# Fitting a minibinder to the chaperone FliS

The binder covered a long, largely hydrophobic stretch of helical surface, bordered by charged side chains, on the flagellar secretion chaperone FliS from Candidatus Paracaedibacteraceae. All structures and outcomes here are computational predictions, untested by experiment.

Target sequence: MYNAQMRQYHKAEVVTASQMVQVAILLDHCAGLLRRAKVAIETKDYEQRHHCIDKVMVIISSIQSSLVVDRSPEIAEISAFFNNIVTFLLEVTLKEDTNLCEQVQIALSEMASIWRLADSHKSSPNKTDVSPVSDSMIMNI

Starting binder: DDDDIDLIDDLLELRGKLLEKIVEKAVEKIEKVADDDDGTDEKIEKLVKRAGRKIILKSQLFQILIILFIMFIKSKKND

This is the structural model for those sequences.
């Protein structure tokens, strides 16, 4: 009985919490891939650049597919962000723009932080936790 | 809830300050390039484009932060 209730609870909450945690983990991994892509551009390693950026594009596509677009304009705003990321990554590939690659890397890291903050707020609803993230975003300008 | 509304207003004000600071830094950087170099249009256009991309990304990220906070509040009330 306890195991059945735990599994049912975990299925409902883990799907929601797993999506938030999984998204954050995937976005941090994407930032790491883009750090390597920047180095690959600088060293003219076309195979490594393609590998890194292609993996980022696949991961972002997976995240967008997992977003439930069910008449929620809020989720559409999140999808619009990822659409801009994909557009910028295509430009990185075409122009070998390391500055844009770094801008995208930073944006994905900041999105991962936002996702983790939202998950942390769900587990521990302390309103002051939002302020430190907001200050960090300002300071990273 | 009045506390939640005040926090949202504070976040919106911080978004405005963020964007203003990005614009101020971009203008300062562009003016520096115009002074030091012969102010080639290509260099200035590149800096303006970079600033614009940064403004777009930071604005979207802050908007998404506000959206996720609102969605979390709605989730707590429904549960």
């Amino acid at each position: 009985m306890y195991n059945a209730q735990m599994r049912q609870y975990h299925k409902a909450e883990v799907v929601t919490a797993s999506q938030m945690v999984q998204v954050a983990i995937l976005l941090d991994h994407c930032a790491g891939l883009l750090r390597r892509a920047k180095v690959a551009i600088e060293t003219k390693d076309y195979e490594q650049r393609h590998h890194c950026i292609d993996k980022v594009m696949v991961i972002i596509s997976s995240i967008q597919s997992s977003l439930v677009v069910d008449r929620s304009p809020e989720i559409a705003e999140i999808s619009a962000f990822f659409n801009n990321i994909v557009t910028f990554l295509l430009e990185v590939t075409l122009k070998e723009d390391t500055n844009l690659c770094e801008q995208v890397q930073i944006a994905l890291s900041e999105m991962a932080s936002i996702w983790r903050l939202a998950d942390s707020h769900k587990s521990s609803p302390n309103k002051t936790d939002v302020s430190p993230v907001s200050d960090s975003m300002i300071m990273n300008i | 809830d009045d506390d939640d509304i005040d926090l949202i207003d504070d976040l919106l004000e911080l978004r405005g300050k963020l964007l203003e600071k990005i614009v101020e830094k971009a203008v300062e950087k562009i003016e520096k390039v115009a002074d030091d170099d012969d102010g080639t249009d290509e260099k200035i256009e590149k800096l303006v484009k970079r600033a614009g991309r940064k403004i777009i990304l930071k604005s979207q990220l802050f908007q998404i932060l506000i959206i996720l906070f609102i969605m979390f509040i709605k989730s707590k009330k429904n549960d």

The 79-residue binder had two helices and lay against FliS along the second. Its middle met target F81, M111 and I114, with one flank near target F88 and E91 and the other near target E74 and H121. Each variant was compared with the baseline, the best design up to that point. Edits always refer to binder residues.

## 1. R53N

Predicted binding under R53N was preserved. The helix 2 arginine had lain against target F88 and L100 and formed salt bridges with E91 and D97. Asparagine kept only the packing, while binder I56 reached target F88 and binder Q63 hydrogen-bonded to target E77. Those gains may have offset the lost bridges. R53 stayed.

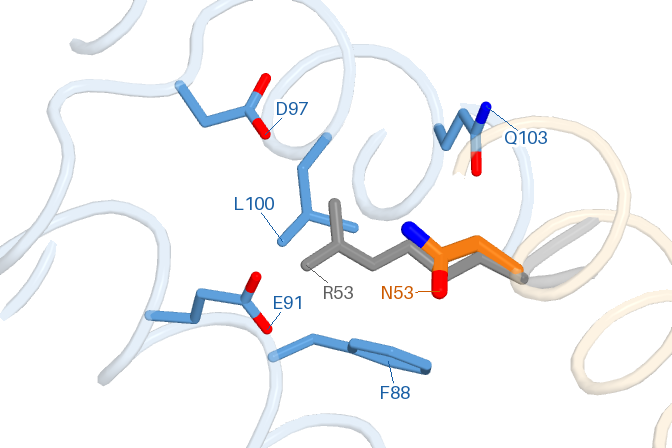
R53N with target F88, E91, D97 and L100, showing the old side chain in gray, the new in orange and target residues in blue. Throughout, dashed lines are the polar contacts of just the one model drawn; some don't hold up in repeat predictions, and the text doesn't count them.

## 2. I22F

I22F amounted to a downgrade in predicted binding. This helix 1 isoleucine had no stable contact with FliS, and the variant could not be docked reliably, so the contacts offered no explanation.

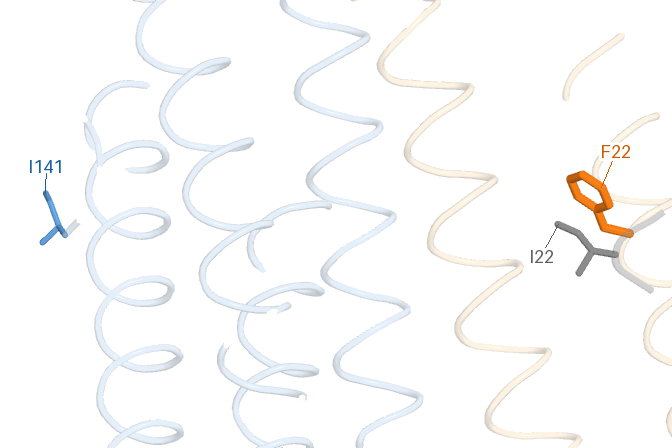
I22F beside target I141.

## 3. D1E, L11R, L65G

Consider D1E, L11R and L65G, which together worsened predicted binding and left the pose uncertain. Of the original residues, only L65 on helix 2 had steadily touched FliS, at I114. Glycine removes that side chain and destabilizes helices, making it a plausible but unproven culprit.

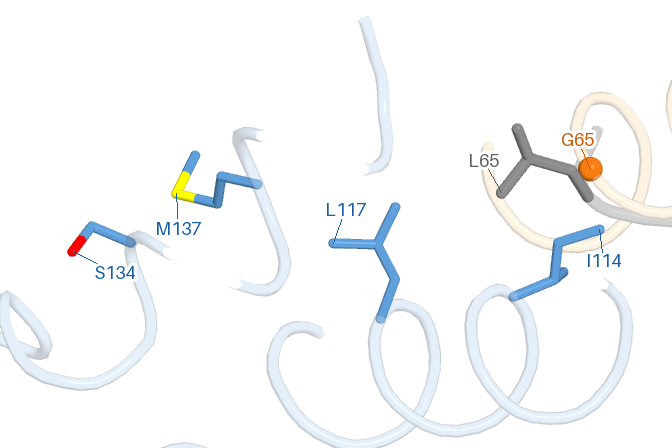
L65G with target I114, L117 and M137.

## 4. L7Q, K25V, L68Y

L7Q, K25V and L68Y were predicted to impair binding severely, and no dependable pose emerged. The two helix 1 positions had lacked steady contacts, whereas L68 had nestled against target W115 and A118. A larger, more polar tyrosine may not have fitted there, though its effect was not isolated.

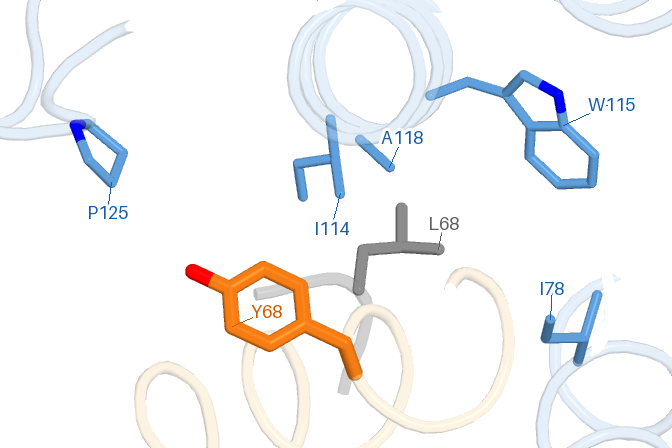
L68Y with target I114, W115 and A118.

## 5. K74I

Next to the baseline, the K74I variant was predicted to bind worse. The lysine, late in helix 2, had formed a salt bridge with target E74. Isoleucine cannot do that, which likely mattered, although the new pose was too uncertain to inspect.

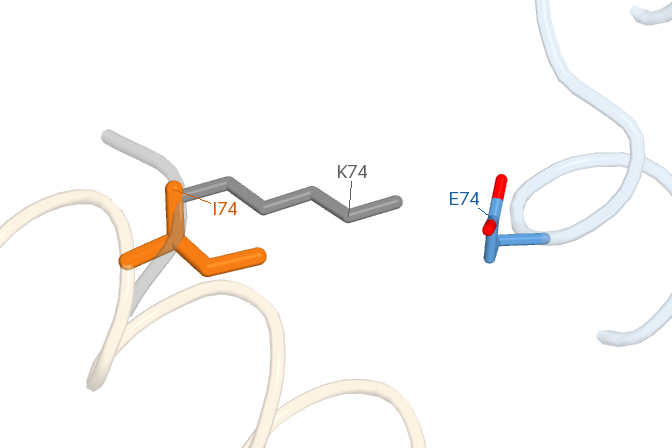
Binder K74I beside target E74.

## 6. L61I

For L61I, the affinity prediction was an improvement over the baseline. Both side chains sat mid-interface against target F81, A107, E110, M111 and I114. The unchanged partners did not explain the gain, though isoleucine's shape may have suited the hollow better. L61I was carried forward.

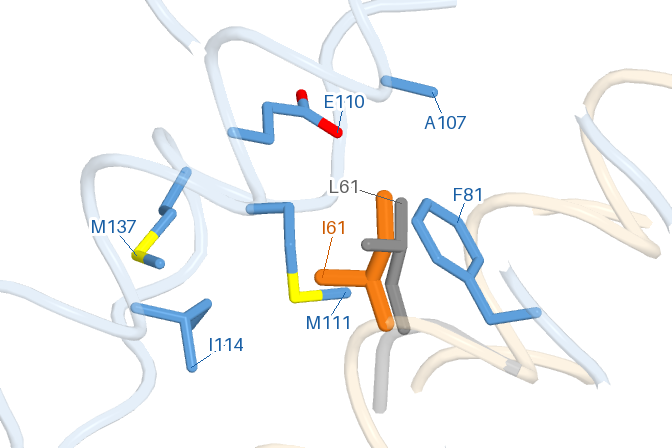
L61I with target F81, A107, E110, M111 and I114.

## 7. F72L

Predicted binding under F72L was greatly improved. Near the end of helix 2, phenylalanine had rested on target H121 and K122, whereas leucine met A118 and K122. Elsewhere, binder L11 reached target V130, and binder R53 and K54 engaged target Q103. The smaller side chain perhaps let the whole binder seat better. F72L joined the baseline.

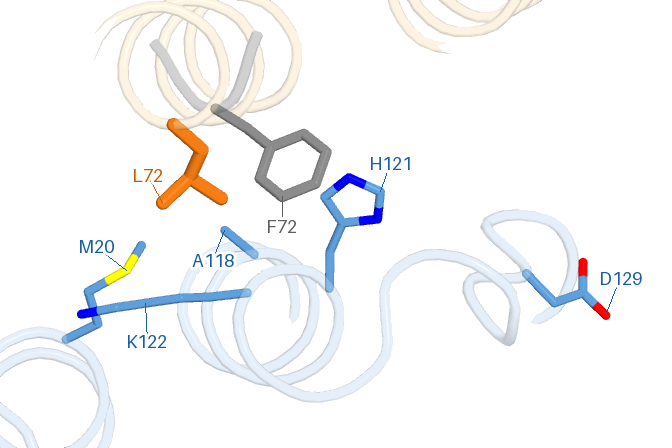
F72L with target A118, H121 and K122.

## 8. K25R

K25R came out as a neutral edit for predicted binding. In this baseline, K25 on helix 1 leaned on I141, the last residue of the FliS tail. Arginine kept that contact and added a hydrogen bond to the backbone of target I138, without evident benefit. Lysine was retained.

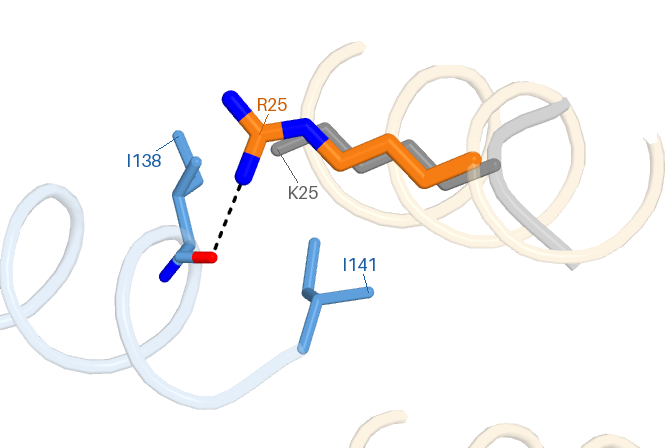
K25R with target I138 and I141.

## 9. L18H, K25E, L65H

Consider L18H, K25E and L65H, which jointly made predicted binding much worse. On helix 1, position 18 lost target M137 and I138, and position 25 lost target I141. H65 still touched target I114. More polar residues probably weakened the modelled hold on the hydrophobic tail, but the blame could not be divided.

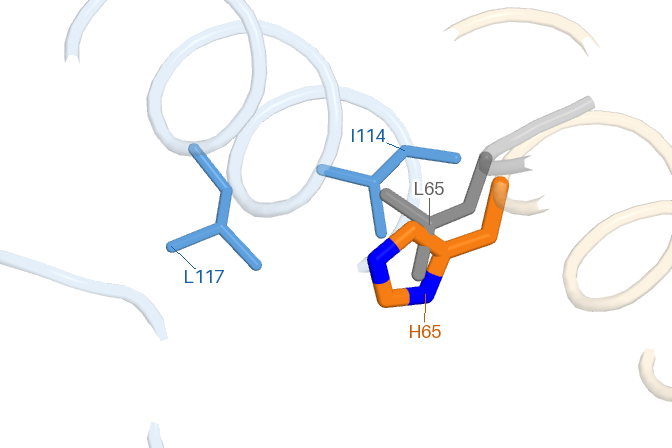
L65H with target I114 and L117.

## 10. I67A

I67A was expected to impair binding. The helix 2 isoleucine had spanned target E74, E77 and I78, while alanine reached only E74. Binder I64 and I70 picked up contacts nearby, apparently too little to replace the missing bulk.

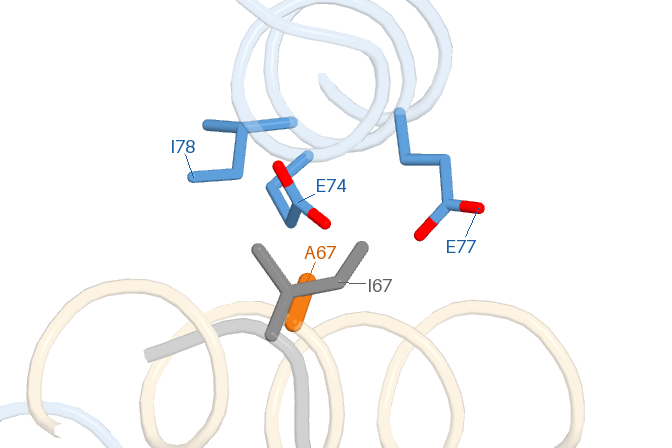
I67A with target E74, E77 and I78.

## 11. I22D

Next to the baseline, the I22D variant was predicted to bind far worse. Isoleucine had by now been touching target I141. Aspartate lost it, and binder L11, L18 and K25 also shed contacts with the tail. A short, charged side chain seemed to loosen helix 1 well beyond its own position.

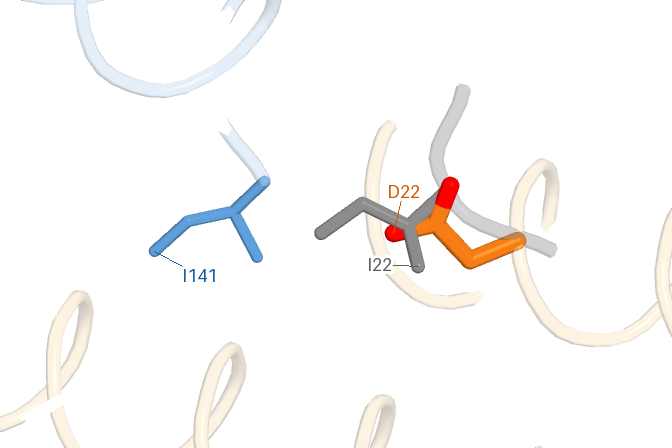
I22D beside target I141.

## 12. V27K

For V27K, the affinity prediction showed no real departure from the baseline. Neither residue at this helix 1 position made steady contact with FliS, which probably explained why the charge was tolerated. Valine stayed.

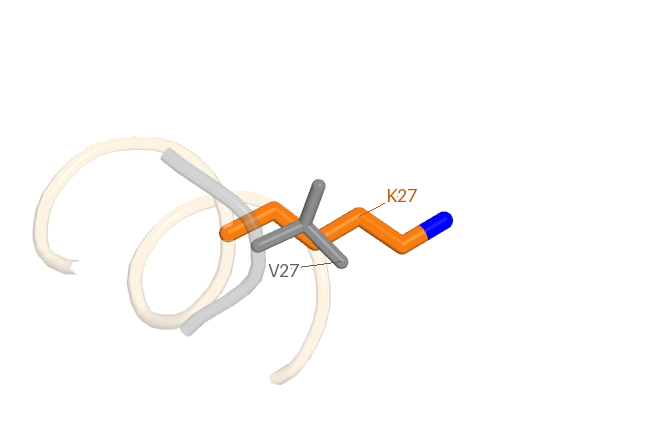
V27K, with no target residue near enough to draw.

## 13. L65I

Predicted binding under L65I was severely impaired. Leucine had lain against target I114, and its isomer gave no trustworthy pose. The swap that helped at position 61 thus hurt one turn later. Since hydrophobicity hardly changed, branching close to the backbone may have spoiled the fit or the helix.

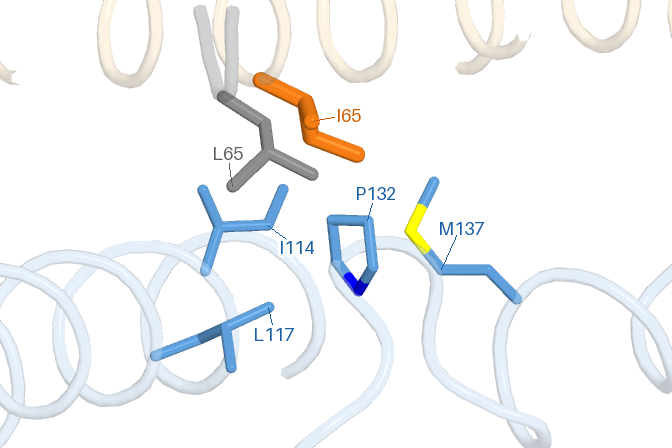
L65I with target I114, L117 and M137.

## 14. K25L

K25L amounted to a downgrade in predicted binding. Leucine still touched target I141, but binder R53 lost its hydrogen bond to target Q103, and binder K54 and K58 lost packing on target Q103 and E110. Given that arginine was tolerated, a long, positive side chain may be preferred here, although the local contacts did not show why.

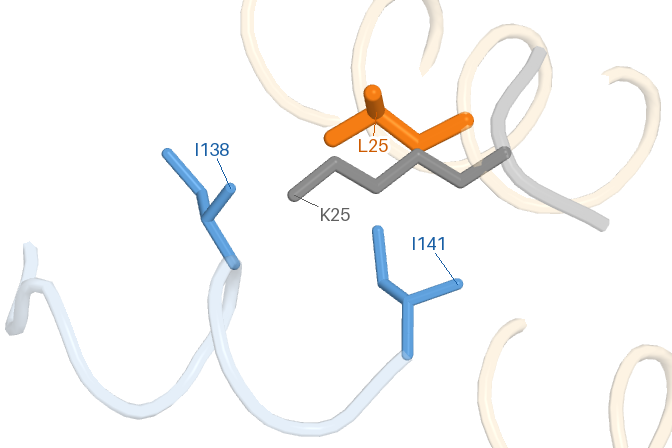
K25L with target I138 and I141.

## 15. I56L, L57N, L68Y

Consider I56L, L57N and L68Y, all on helix 2, which together sharply worsened predicted binding and left the pose unresolved. I56 had only grazed target N84, but L57 had covered target F88 and A107, and L68 had met target I114, W115 and A118. Tyrosine at 68 again accompanied a large loss, yet polar asparagine on a hydrophobic patch was also suspect.

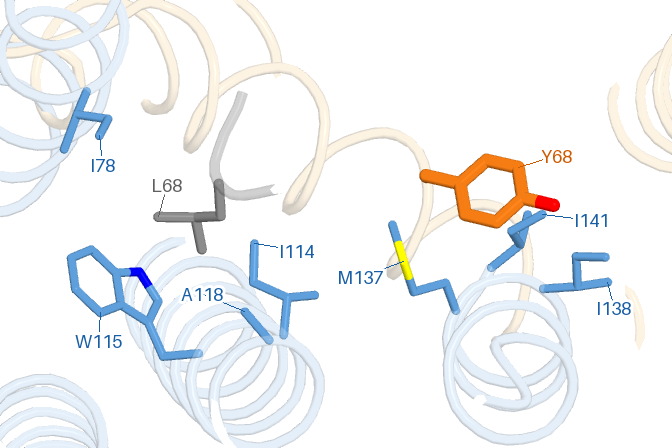
L68Y, overlaid on the earlier design's pose, with target I114, W115 and A118.

## 16. L47V, F62Y, K74R

L47V, F62Y and K74R, all on helix 2, were predicted to improve binding. Position 47 stayed clear of FliS, and arginine preserved the salt bridge to target E74. Tyrosine kept phenylalanine's contact with target M137 and added a hydrogen bond to its backbone, while binder K58 lost one there. Binder L11 and L14 also gained packing on the tail. The new hydroxyl was a plausible contributor, but no edit was tested alone. All three were carried forward.

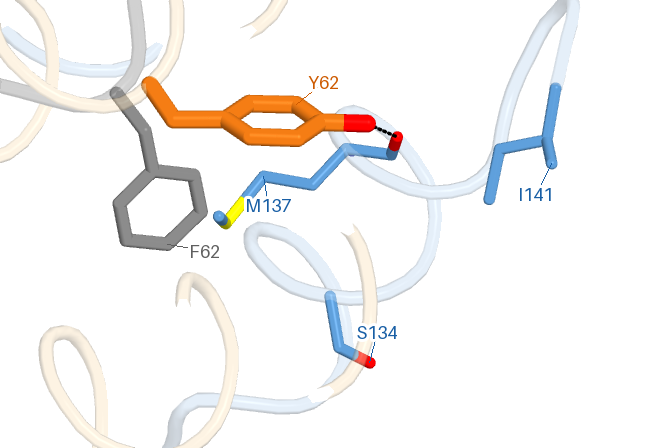
F62Y with target S134, M137 and I141.

## 17. L18N, K49R, I67A

Next to the baseline, the variant with L18N, K49R and I67A was predicted to bind far worse. N18 kept target I141 but lost M137. R49, on helix 2, lost lysine's salt bridge to target E91, and A67 lost target E77. I67A had already hurt alone, and the others may have compounded it.

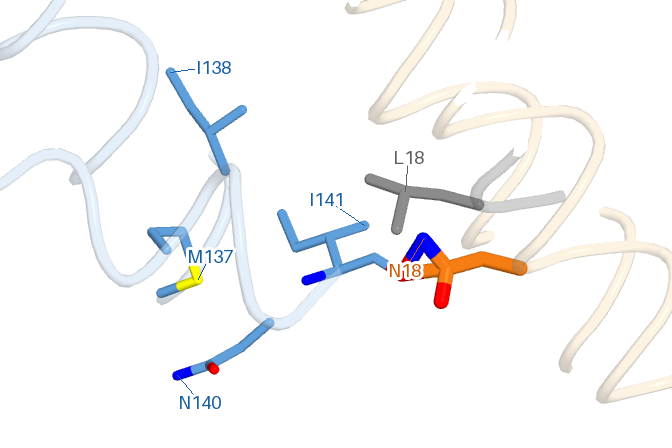
L18N with target M137, I138 and I141.

## 18. D10M, I22W, R50S

For D10M, I22W and R50S, the affinity prediction was a decline from the baseline. Position 10 on helix 1 still only brushed target V130. S50 on helix 2 hydrogen-bonded to target Q103 but gave up arginine's packing on N99. W22 kept target I141 and added packing and a backbone hydrogen bond at M137, while binder L14 and L18 lost M137. Tryptophan may have displaced its neighbours, though its effect was not isolated.

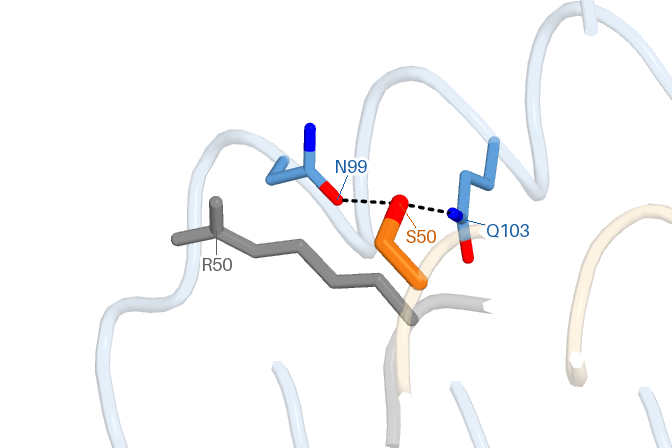
R50S with target N99 and Q103.

## What FliS wants from a binder

The best design was variant 16, which carried L47V, L61I, F62Y, F72L and K74R. Its interface was confidently modelled, and it was predicted to bind far better than the starting design.

Final binder: DDDDIDLIDDLLELRGKLLEKIVEKAVEKIEKVADDDDGTDEKIEKVVKRAGRKIILKSQIYQILIILFIMLIRSKKND

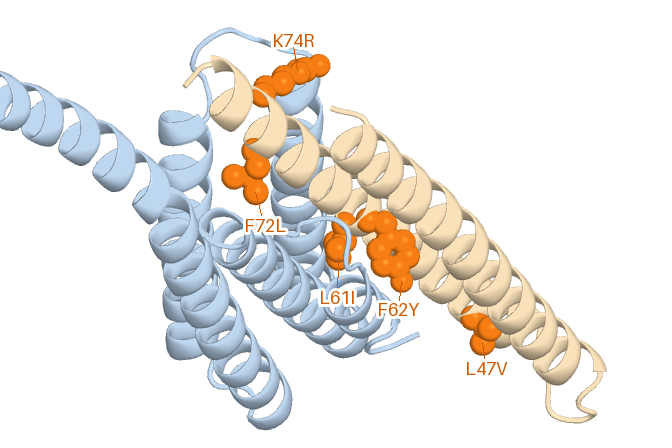
The final complex, with FliS pale blue, the binder pale orange and side chains changed from the start as orange spheres.

The predictions favored a closely fitted aliphatic stripe on binder helix 2, with L57, I61, I64, L65, I67 and L68 covering the target surface from F88 through F81, M111 and I114 to W115. Shape mattered: isoleucine was preferred at 61, leucine at 65, more bulk than alanine at 67, and leucine over phenylalanine at 72.

They also favored a hydrophobic cradle for the target's tail around M137 and I141, built from binder L14, L18 and I22, with tyrosine at 62 as a plausible hydrogen-bond donor to the target's backbone. At the edges, they favored lysine or arginine at binder 25 and a positive residue at binder 74, facing target E74. The salt bridges of binder R53 appeared dispensable.

The predictions argued against aspartate or aromatic rings at binder 22 and against trading the charge at 25 or 74 for a hydrophobe. On the weaker evidence of combined edits, they also disfavored polar residues at 18, 57 and 65, glycine at 65 and tyrosine at 68.